An arginine on a helix, flanked by phenylalanine and leucine side chains, marks the site on this PIN domain protein from Prevotellaceae. The binder is a nanobody, numbered sequentially along its chain. Every structure and effect on binding described here is a computed estimate, and none has been measured.

Target sequence: MKNVLIDTNVILDFLMKREGFFEDARNVLALGYNKCYTLYLSSLSFSNIAYIARKKYTGDALYECFSEIRELVNVSSVNEVEVDSAIKLRSKDFEDALQYYSAKSVKADYIITRNTNDFTYSDIKVLTPREFTSLYL

Starting nanobody: QVKLQESGGGLVQPGESLTLSCAVSVRDSEVLFVGWYRQAPGKQREMVASIFGRGLKTYLDSVKGRFTVSRDNTKNTVKLQMNSLKPEDTAIYYCNALNPEDGKLSDYWGQGTQVTVSS

Folding the sequences together gives this model.
């Protein structure tokens, strides 16, 4: 029904048990389980998670973590079109631009991020985890 | 509705082990998230271990390698195996569950079970 792209940092808030952010991230993931909407994580995000969480999820634990995440989220692609569009955008944060265009490729209704100011160019509605969970979507 | 009942607390010596159990009673659904929290006197409640979905586990850094969370779906219980217990593990341990039914988030808490590790 509704498609929701999750910023990499929101997933990391949960996986890394980041103080002050863990429970909001947990709640976003829990709402995706409800099947009232479809959660997406860009293909780029998996690479970033693997690198950033490498000390916490080592060896087989990383792949078990990815398998569990894939039960909750679908993958939005980052292909030639997304790369070319992000280059043309010339925003301050190229990675966020890739996530944005990945969100467009799946016709996302929302982008969920802690830092909505990082997506000021977005024509997709950008919400914090707490704003999103407050909608009772 | 979700109802939670903790068991397995007690008094132990440093280095010993305990297993806490959280019996989870639900009508028609499985509980998505179960967390073990602890609170020592005068301290803030802190999450010790959790299990999300089928097996995505998280741990407080100070207990990683000593504590193991697991889910037994046949008995609808979540267990916390606590090995190599230390006096600083002394606290009331609470089971917490999150059930996102009907597009709402509802937190449920047990009454707690005391774990005391003698000094």
């Amino acid at each position: 029904m509704k498609n929701v792209l999750i910023d990499t940092n929101v997933i990391l808030d949960f996986l890394m048990k980041r103080e002050g952010f863990f429970e909001d991230a947990r709640n976003v993931l829990a709402l995706g389980y409800n099947k009232c909407y479809t959660l997406y994580l860009s293909s780029l995000s998996f690479s970033n998670i693997a690198y950033i969480a490498r000390k916490k999820y080592t060896g087989d634990a990383l792949y078990e973590c990815f398998s569990e995440i894939r039960e909750l989220v679908n993958v939005s692609s980052v292909n030639e079109v997304e790369v070319d569009s992000a280059i043309k955008l010339r925003s301050k944060d190229f990675e966020d631009a890739l996530q944005y265009y990945s969100a467009k490729s799946v016709k996302a209704d929302y982008i969920i991020t802690r830092n909505t100011n990082d997506f000021t160019y977005s024509d997709i509605k950008v919400l914090t985890p707490r704003e999103f969970t407050s909608l009772y979507l | 509705q979700v109802k939670l009942q903790e068991s397995g607390g007690g008094l132990v010596q440093p280095g010993e082990s305990l297993t806490l159990s959280c019996a989870v009673s639900v009508r028609d659904s499985e509980v998505l998230f179960v967390g073990w929290y602890r609170q020592a006197p005068g301290k803030q409640r802190e999450m010790v271990a959790s299990i999300f979905g089928r097996g995505l586990k998280t741990y407080l850094d100070s207990v990683k390698g000593r504590f193991t969370v697991s889910r037994d779906n046949t008995k609808n219980t979540v267990k916390l195996q606590m090995n190599s217990l230390k006096p600083e593990d002394t606290a009331i341990y609470y089971c917490n569950a999150l059930n996102p039914e009907d597009g709402k988030l509802s937190d449920y808490w047990g009454q707690g079970t005391q774990v005391t590790v003698s000094s």

Each step edits the nanobody and is compared with the reference, the best design so far.

Step 1. Following Gly53 to Asp, Tyr59 to Phe, Leu105 to His and Asp107 to Leu, the complex is predicted to be far less stable. In the reference's CDR3, Leu105 rests against target Asn27 and Leu31, and Asp107 forms a salt bridge with target Arg26, which leucine cannot make. The variant cannot be placed reliably, so the cause is open.

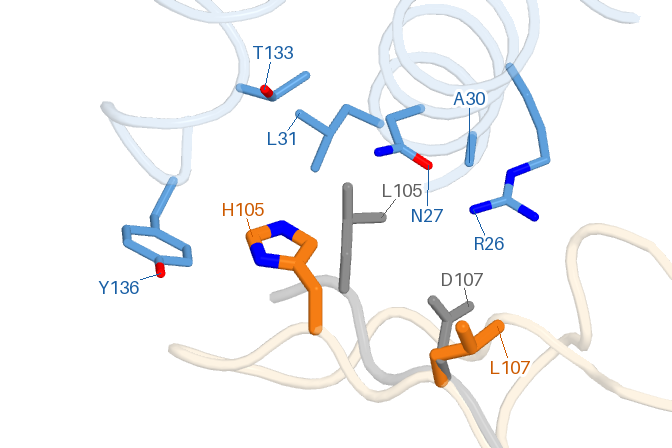
Leu105 to His and Asp107 to Leu near target Arg26, Asn27 and Leu31, with the variant laid onto the earlier pose (old side chains gray, new ones orange, target blue). Throughout, dashed lines are the polar contacts of just the one model drawn; the discussion ignores those that don't recur across predictions.

Step 2. Arg54 to Asn, in CDR2, appears beneficial to predicted binding. Arginine has a salt bridge with target Glu71 and a backbone hydrogen bond to Glu68. Asparagine hydrogen-bonds to Glu71 and the Glu68 backbone and also lies against target Tyr33 and Leu72. A compact amide may fit this partly nonpolar spot better, although neighboring binder residues give up contacts. The edit enters the reference.

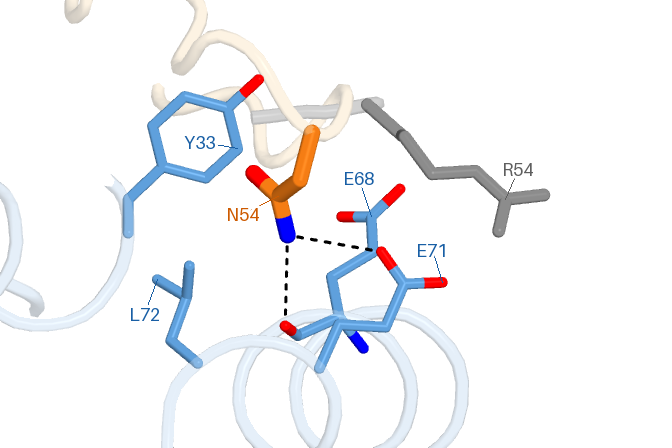
Arg54 to Asn among target Tyr33, Glu68, Glu71 and Leu72.

Step 3. The computed outcome of Phe33 to Trp, in CDR1, is an improvement in target engagement. The new ring stays against target Phe22 and Arg26 but leaves Phe14, while binder Leu56 reaches target Ile69. A broader ring may cover the arginine better, though the contacts alone do not explain the gain. This edit is also kept.

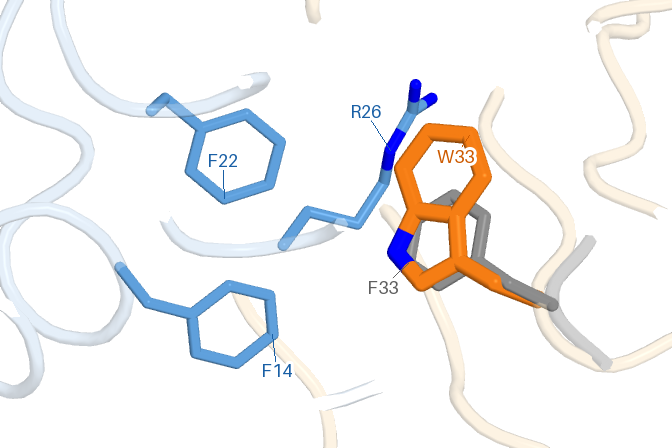
Phe33 to Trp beside target Phe14, Phe22 and Arg26.

Step 4. With Leu105 to Trp, the binder is predicted to grip the target far worse. Tryptophan retains target Asn27 and Leu31, adds Ala30 and Tyr136, and hydrogen-bonds to the Thr133 backbone. The added contacts do not account for a loss; the ring may be too bulky to seat comfortably.

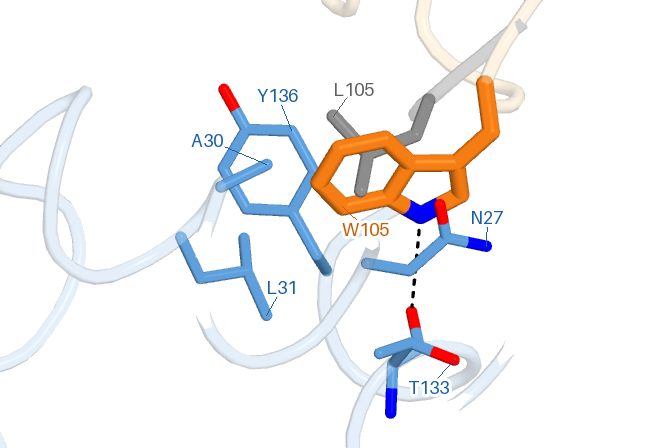
Leu105 to Trp near target Asn27, Leu31, Thr133 and Tyr136.

Step 5. Phe52 to Ile, Leu56 to Phe, Leu98 to Asn and Gly103 to Lys together flag a large predicted affinity loss. In the reference, Phe52 and Leu56 share target Phe14, Phe52 also covers Leu29 and Ala30, and Leu98 leans on target Arg26. Reshaping so much nonpolar surface could spoil the fit, but no dependable pose is available to show it.

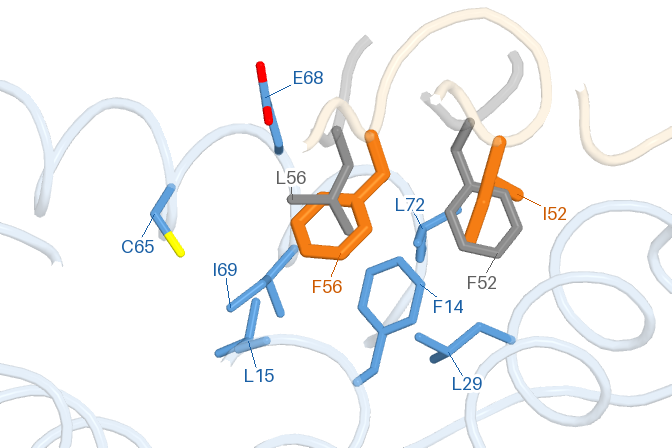
Leu56 to Phe and Phe52 to Ile near target Phe14, Leu29 and Leu72.

Step 6. In the presence of Gly55 to Ile, Leu56 to Arg, Tyr59 to Gln and Leu105 to Gly, modelled binding is greatly diminished. The pose is uncertain. Plausible costs include a charge where Leu56 meets target Phe14 and Ile69, and the removal of the side chain that meets target Leu31.

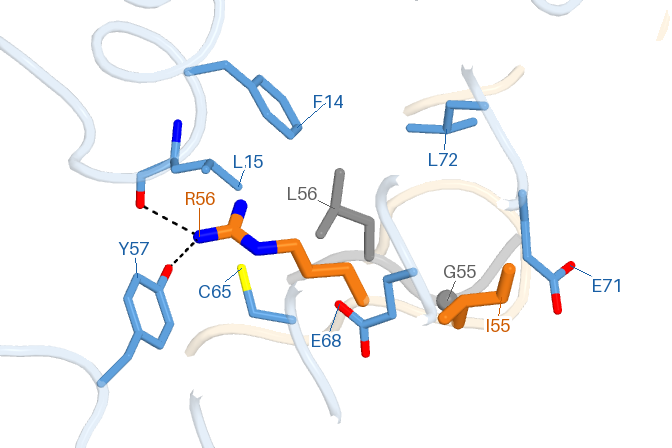
Leu56 to Arg and Gly55 to Ile near target Phe14, Leu15 and Glu68.

Step 7. Following Lys57 to Tyr, in CDR2, the modelled complex is far less stable. Lysine only grazes target Tyr57 and Glu68, and tyrosine makes no lasting contact. Binder Asn54 loses target Tyr33 and its bond to the Glu68 backbone, and Leu56 loses Ile69, suggesting an indirect effect on the loop.

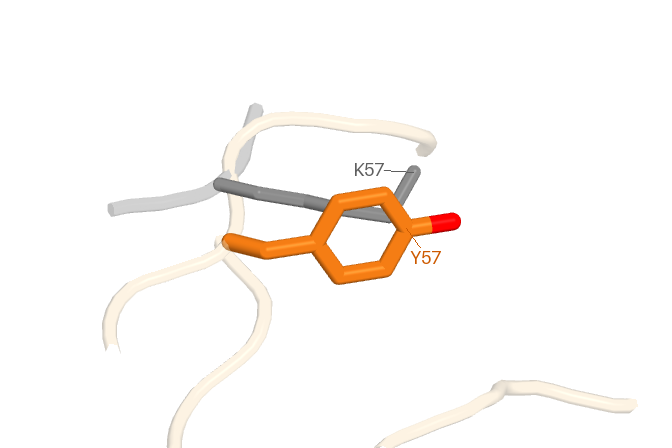
Lys57 to Tyr, with no target residue close enough to draw.

Step 8. The combination of Leu32 to Phe, Asn54 to Asp, Leu56 to Asn and Asp107 to Val appears highly detrimental to predicted binding. No trustworthy pose emerges. Aspartate at 54 would face target Glu68 and Glu71 with like charge, and asparagine at 56 would bring a polar group to target Phe14, but neither effect is isolated.

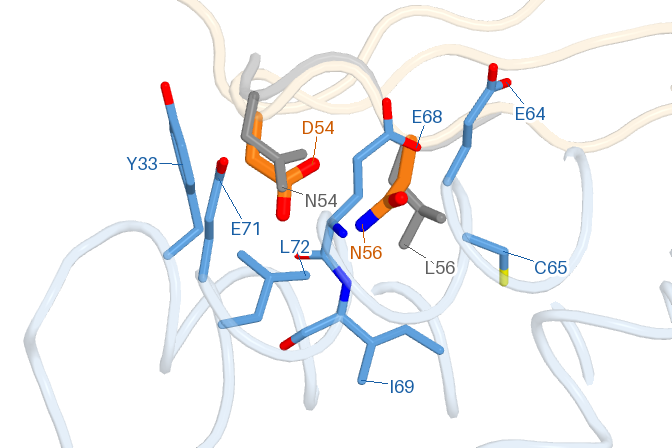
Leu56 to Asn and Asn54 to Asp near target Glu68, Ile69 and Glu71, with the variant laid onto the earlier pose.

Step 9. The predicted outcome of Gly53 to Ala, Gly55 to Asp, Lys104 to Arg and Leu105 to Phe is a large loss of engagement. Ala53 settles against target Tyr33, Arg104 has less contact with target Leu137 than lysine does, and Phe105 adds target Thr133 and Leu137. An acid near target Glu68 and another ring at 105 are both possible causes.

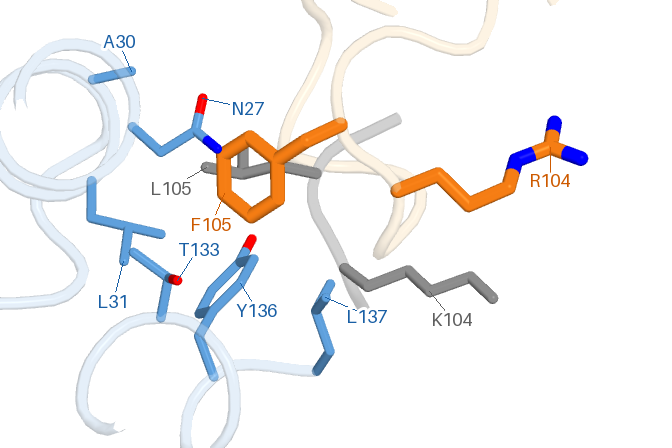
Leu105 to Phe and Lys104 to Arg near target Leu31, Thr133 and Leu137.

Step 10. With Gly53 to Val, Thr58 to Val, Pro100 to Val and Lys104 to Arg, the binder is expected to grip the target better. In CDR2, Val53 meets target Tyr33, and Val58 extends threonine's contact with target Phe14 to Leu15, Lys17 and Phe22. Trading a hydroxyl for a methyl plausibly suits that nonpolar patch.

In CDR3, Val100 lies against target Leu31 and Asn34, where proline only skims the surface. Arg104 meets target Tyr136 and hydrogen-bonds to the Leu137 backbone, and Leu105 gains a backbone bond with Tyr136. No single edit can be credited, and all four enter the reference.

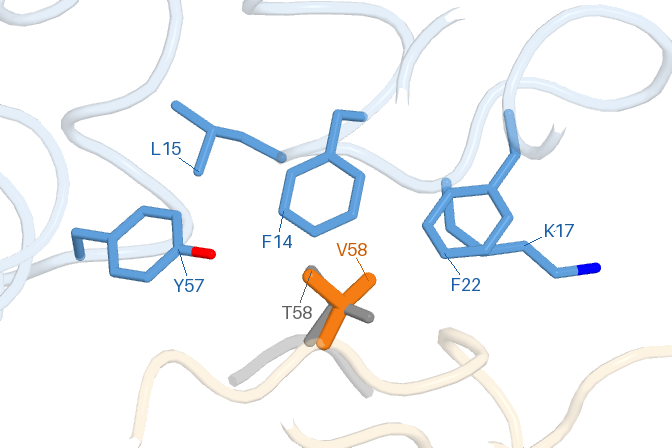
Thr58 to Val among target Phe14, Leu15, Lys17 and Phe22.

Step 11. Leu32 to Val, Val58 to Asn, Gly103 to Glu and Ser106 to Tyr together flag a predicted affinity loss. Val32 keeps target Ala30 but loses Tyr33 and Asn34. Asn58 exchanges the nonpolar patch for a hydrogen bond to target Lys56, whose salt bridge with binder Asp61 disappears. Glu103 reaches target Cys36, and Tyr106 finds no steady partner. The lost packing probably outweighs the additions.

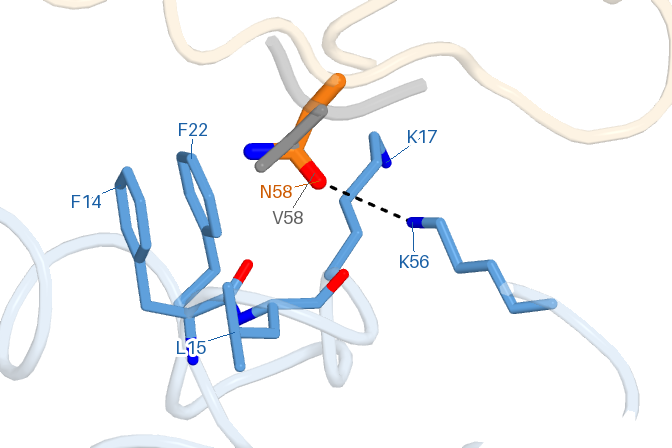
Val58 to Asn near target Phe14, Phe22 and Lys56.

Step 12. In the presence of Ser50 to Phe, Asn54 to Tyr, Tyr59 to Trp and Leu105 to Tyr, predicted binding is much diminished. Phe50 reaches target Arg26, but Tyr54 forfeits the hydrogen bonds to target Glu68 and Glu71, and Tyr105 the backbone bond with target Tyr136. The larger rings seem to trade well-placed polar contacts for bulk.

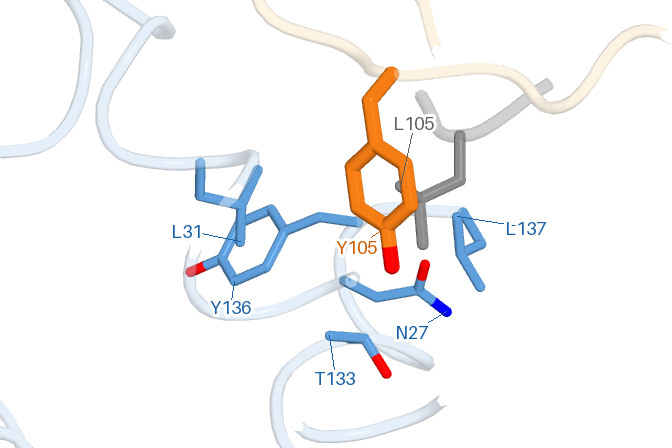
Leu105 to Tyr near target Asn27, Leu31, Tyr136 and Leu137.

Step 13. Following Leu105 to Ile, the complex is predicted to be about equally stable. Isoleucine preserves the contacts with target Asn27, Leu31 and Leu137 and the backbone bond with Tyr136, as befits a similar aliphatic side chain. The reference keeps leucine.

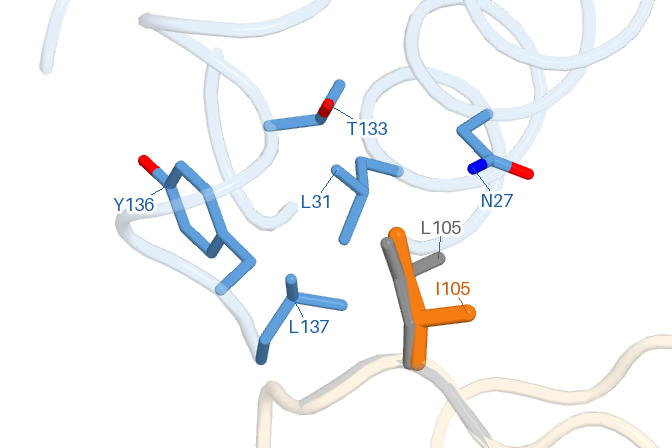
Leu105 to Ile near target Asn27, Leu31, Tyr136 and Leu137.

Step 14. The set of Phe52 to Glu, Lys57 to Trp, Val58 to Leu and Leu98 to Glu appears very detrimental to modelled binding. Phe52 in the reference spans target Phe14, Leu29, Ala30, Tyr33 and Leu72, a poor environment for a carboxylate. With an unreliable pose and other edits present, that explanation is tentative.

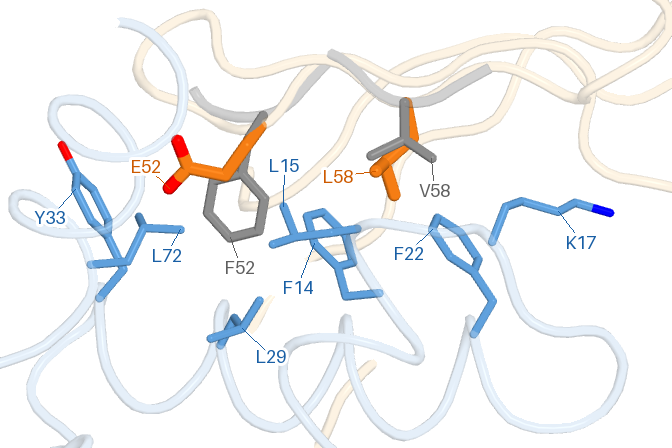
Phe52 to Glu and Val58 to Leu near target Phe14, Phe22, Leu29 and Leu72, with the variant laid onto the earlier pose.

Step 15. The computed outcome of Leu56 to Ala is a large loss of engagement. Alanine still touches target Glu68 but no longer reaches Phe14 or Leu15. Framework residues Met47, Asp61 and Lys64 also lose polar links to target Lys17 and Lys56, so leucine seems to anchor this side of the interface.

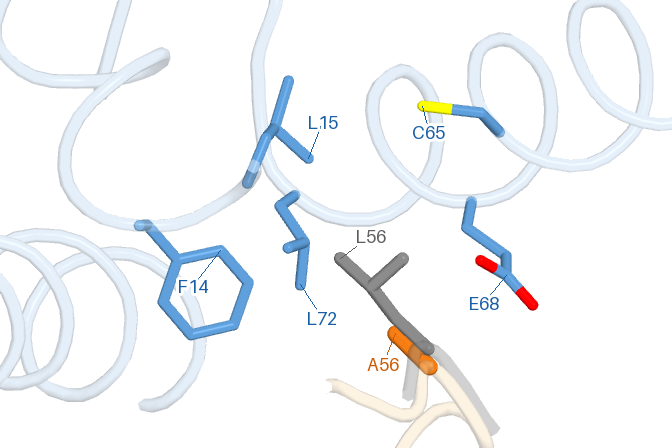
Leu56 to Ala near target Phe14, Leu15 and Glu68.

Step 16. With Asn54 to Asp, Tyr59 to Ile, Arg104 to Glu and Leu105 to Pro, the modelled binder grips far worse. The pose shifts, and none of the new residues holds a steady contact. Asp54 may be repelled by the target's glutamates, and proline lacks a backbone NH to donate, but the causes cannot be separated.

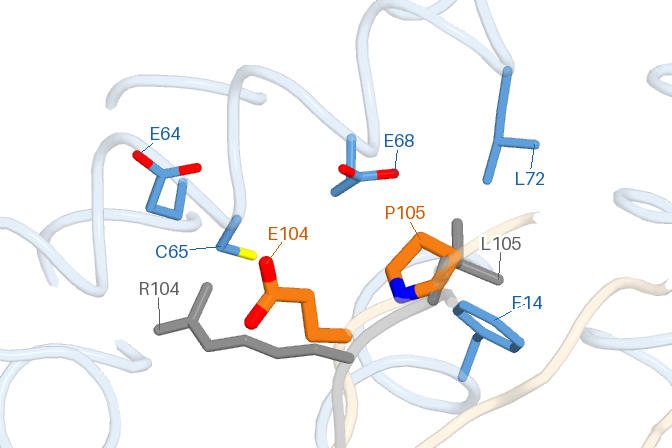
Leu105 to Pro and Arg104 to Glu, with the old binder laid onto the new pose and target Phe14, Glu68 and Leu72 among the residues drawn.

Step 17. Leu98 to Glu, in CDR3, flags a large predicted affinity loss. Glutamate stays against target Arg26 and adds a salt bridge to it, yet binder Trp33, Phe52 and Leu56 lose target Phe22, Ala30 and Leu15, respectively. The ion pair apparently cannot repay the disturbed packing and the cost of stripping water from a charge.

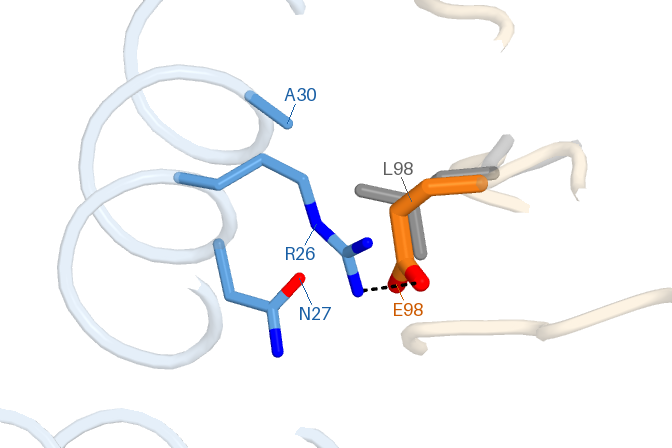
Leu98 to Glu near target Arg26, Asn27 and Ala30.

The best design is the reference from step 10, carrying Phe33 to Trp, Gly53 to Val, Arg54 to Asn, Thr58 to Val, Pro100 to Val and Lys104 to Arg. It is predicted to bind far better than the start, with a confidently modelled interface.

Final nanobody: QVKLQESGGGLVQPGESLTLSCAVSVRDSEVLWVGWYRQAPGKQREMVASIFVNGLKVYLDSVKGRFTVSRDNTKNTVKLQMNSLKPEDTAIYYCNALNVEDGRLSDYWGQGTQVTVSS

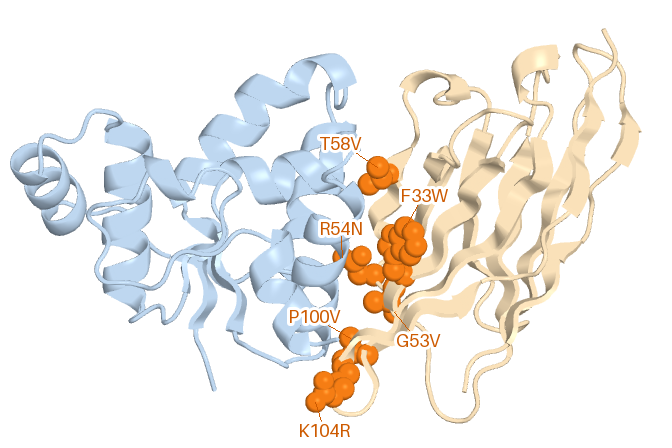
The whole final complex, target pale blue and binder pale orange, with side chains that differ from the start as orange spheres.

The predictions favor nonpolar cover for target Phe14, Leu15, Phe22 and Leu29, supplied by binder Phe52, Leu56 and Val58. Beside target Arg26 they favor tryptophan at 33 and leucine at 98, and beside target Glu68 and Glu71, a small neutral hydrogen-bonding residue such as Asn54. Leucine or isoleucine at 105 suits target Asn27 and Leu31. Val53, Val100 and Arg104 extend the interface, though they and Val58 are supported only as a group.

The predictions disfavor a bulky ring at 105, a shortened side chain at 56, tyrosine at 57 and glutamate at 98. On the weaker evidence of combined edits, they also disfavor acids facing the target's glutamates and polar residues on its nonpolar patch.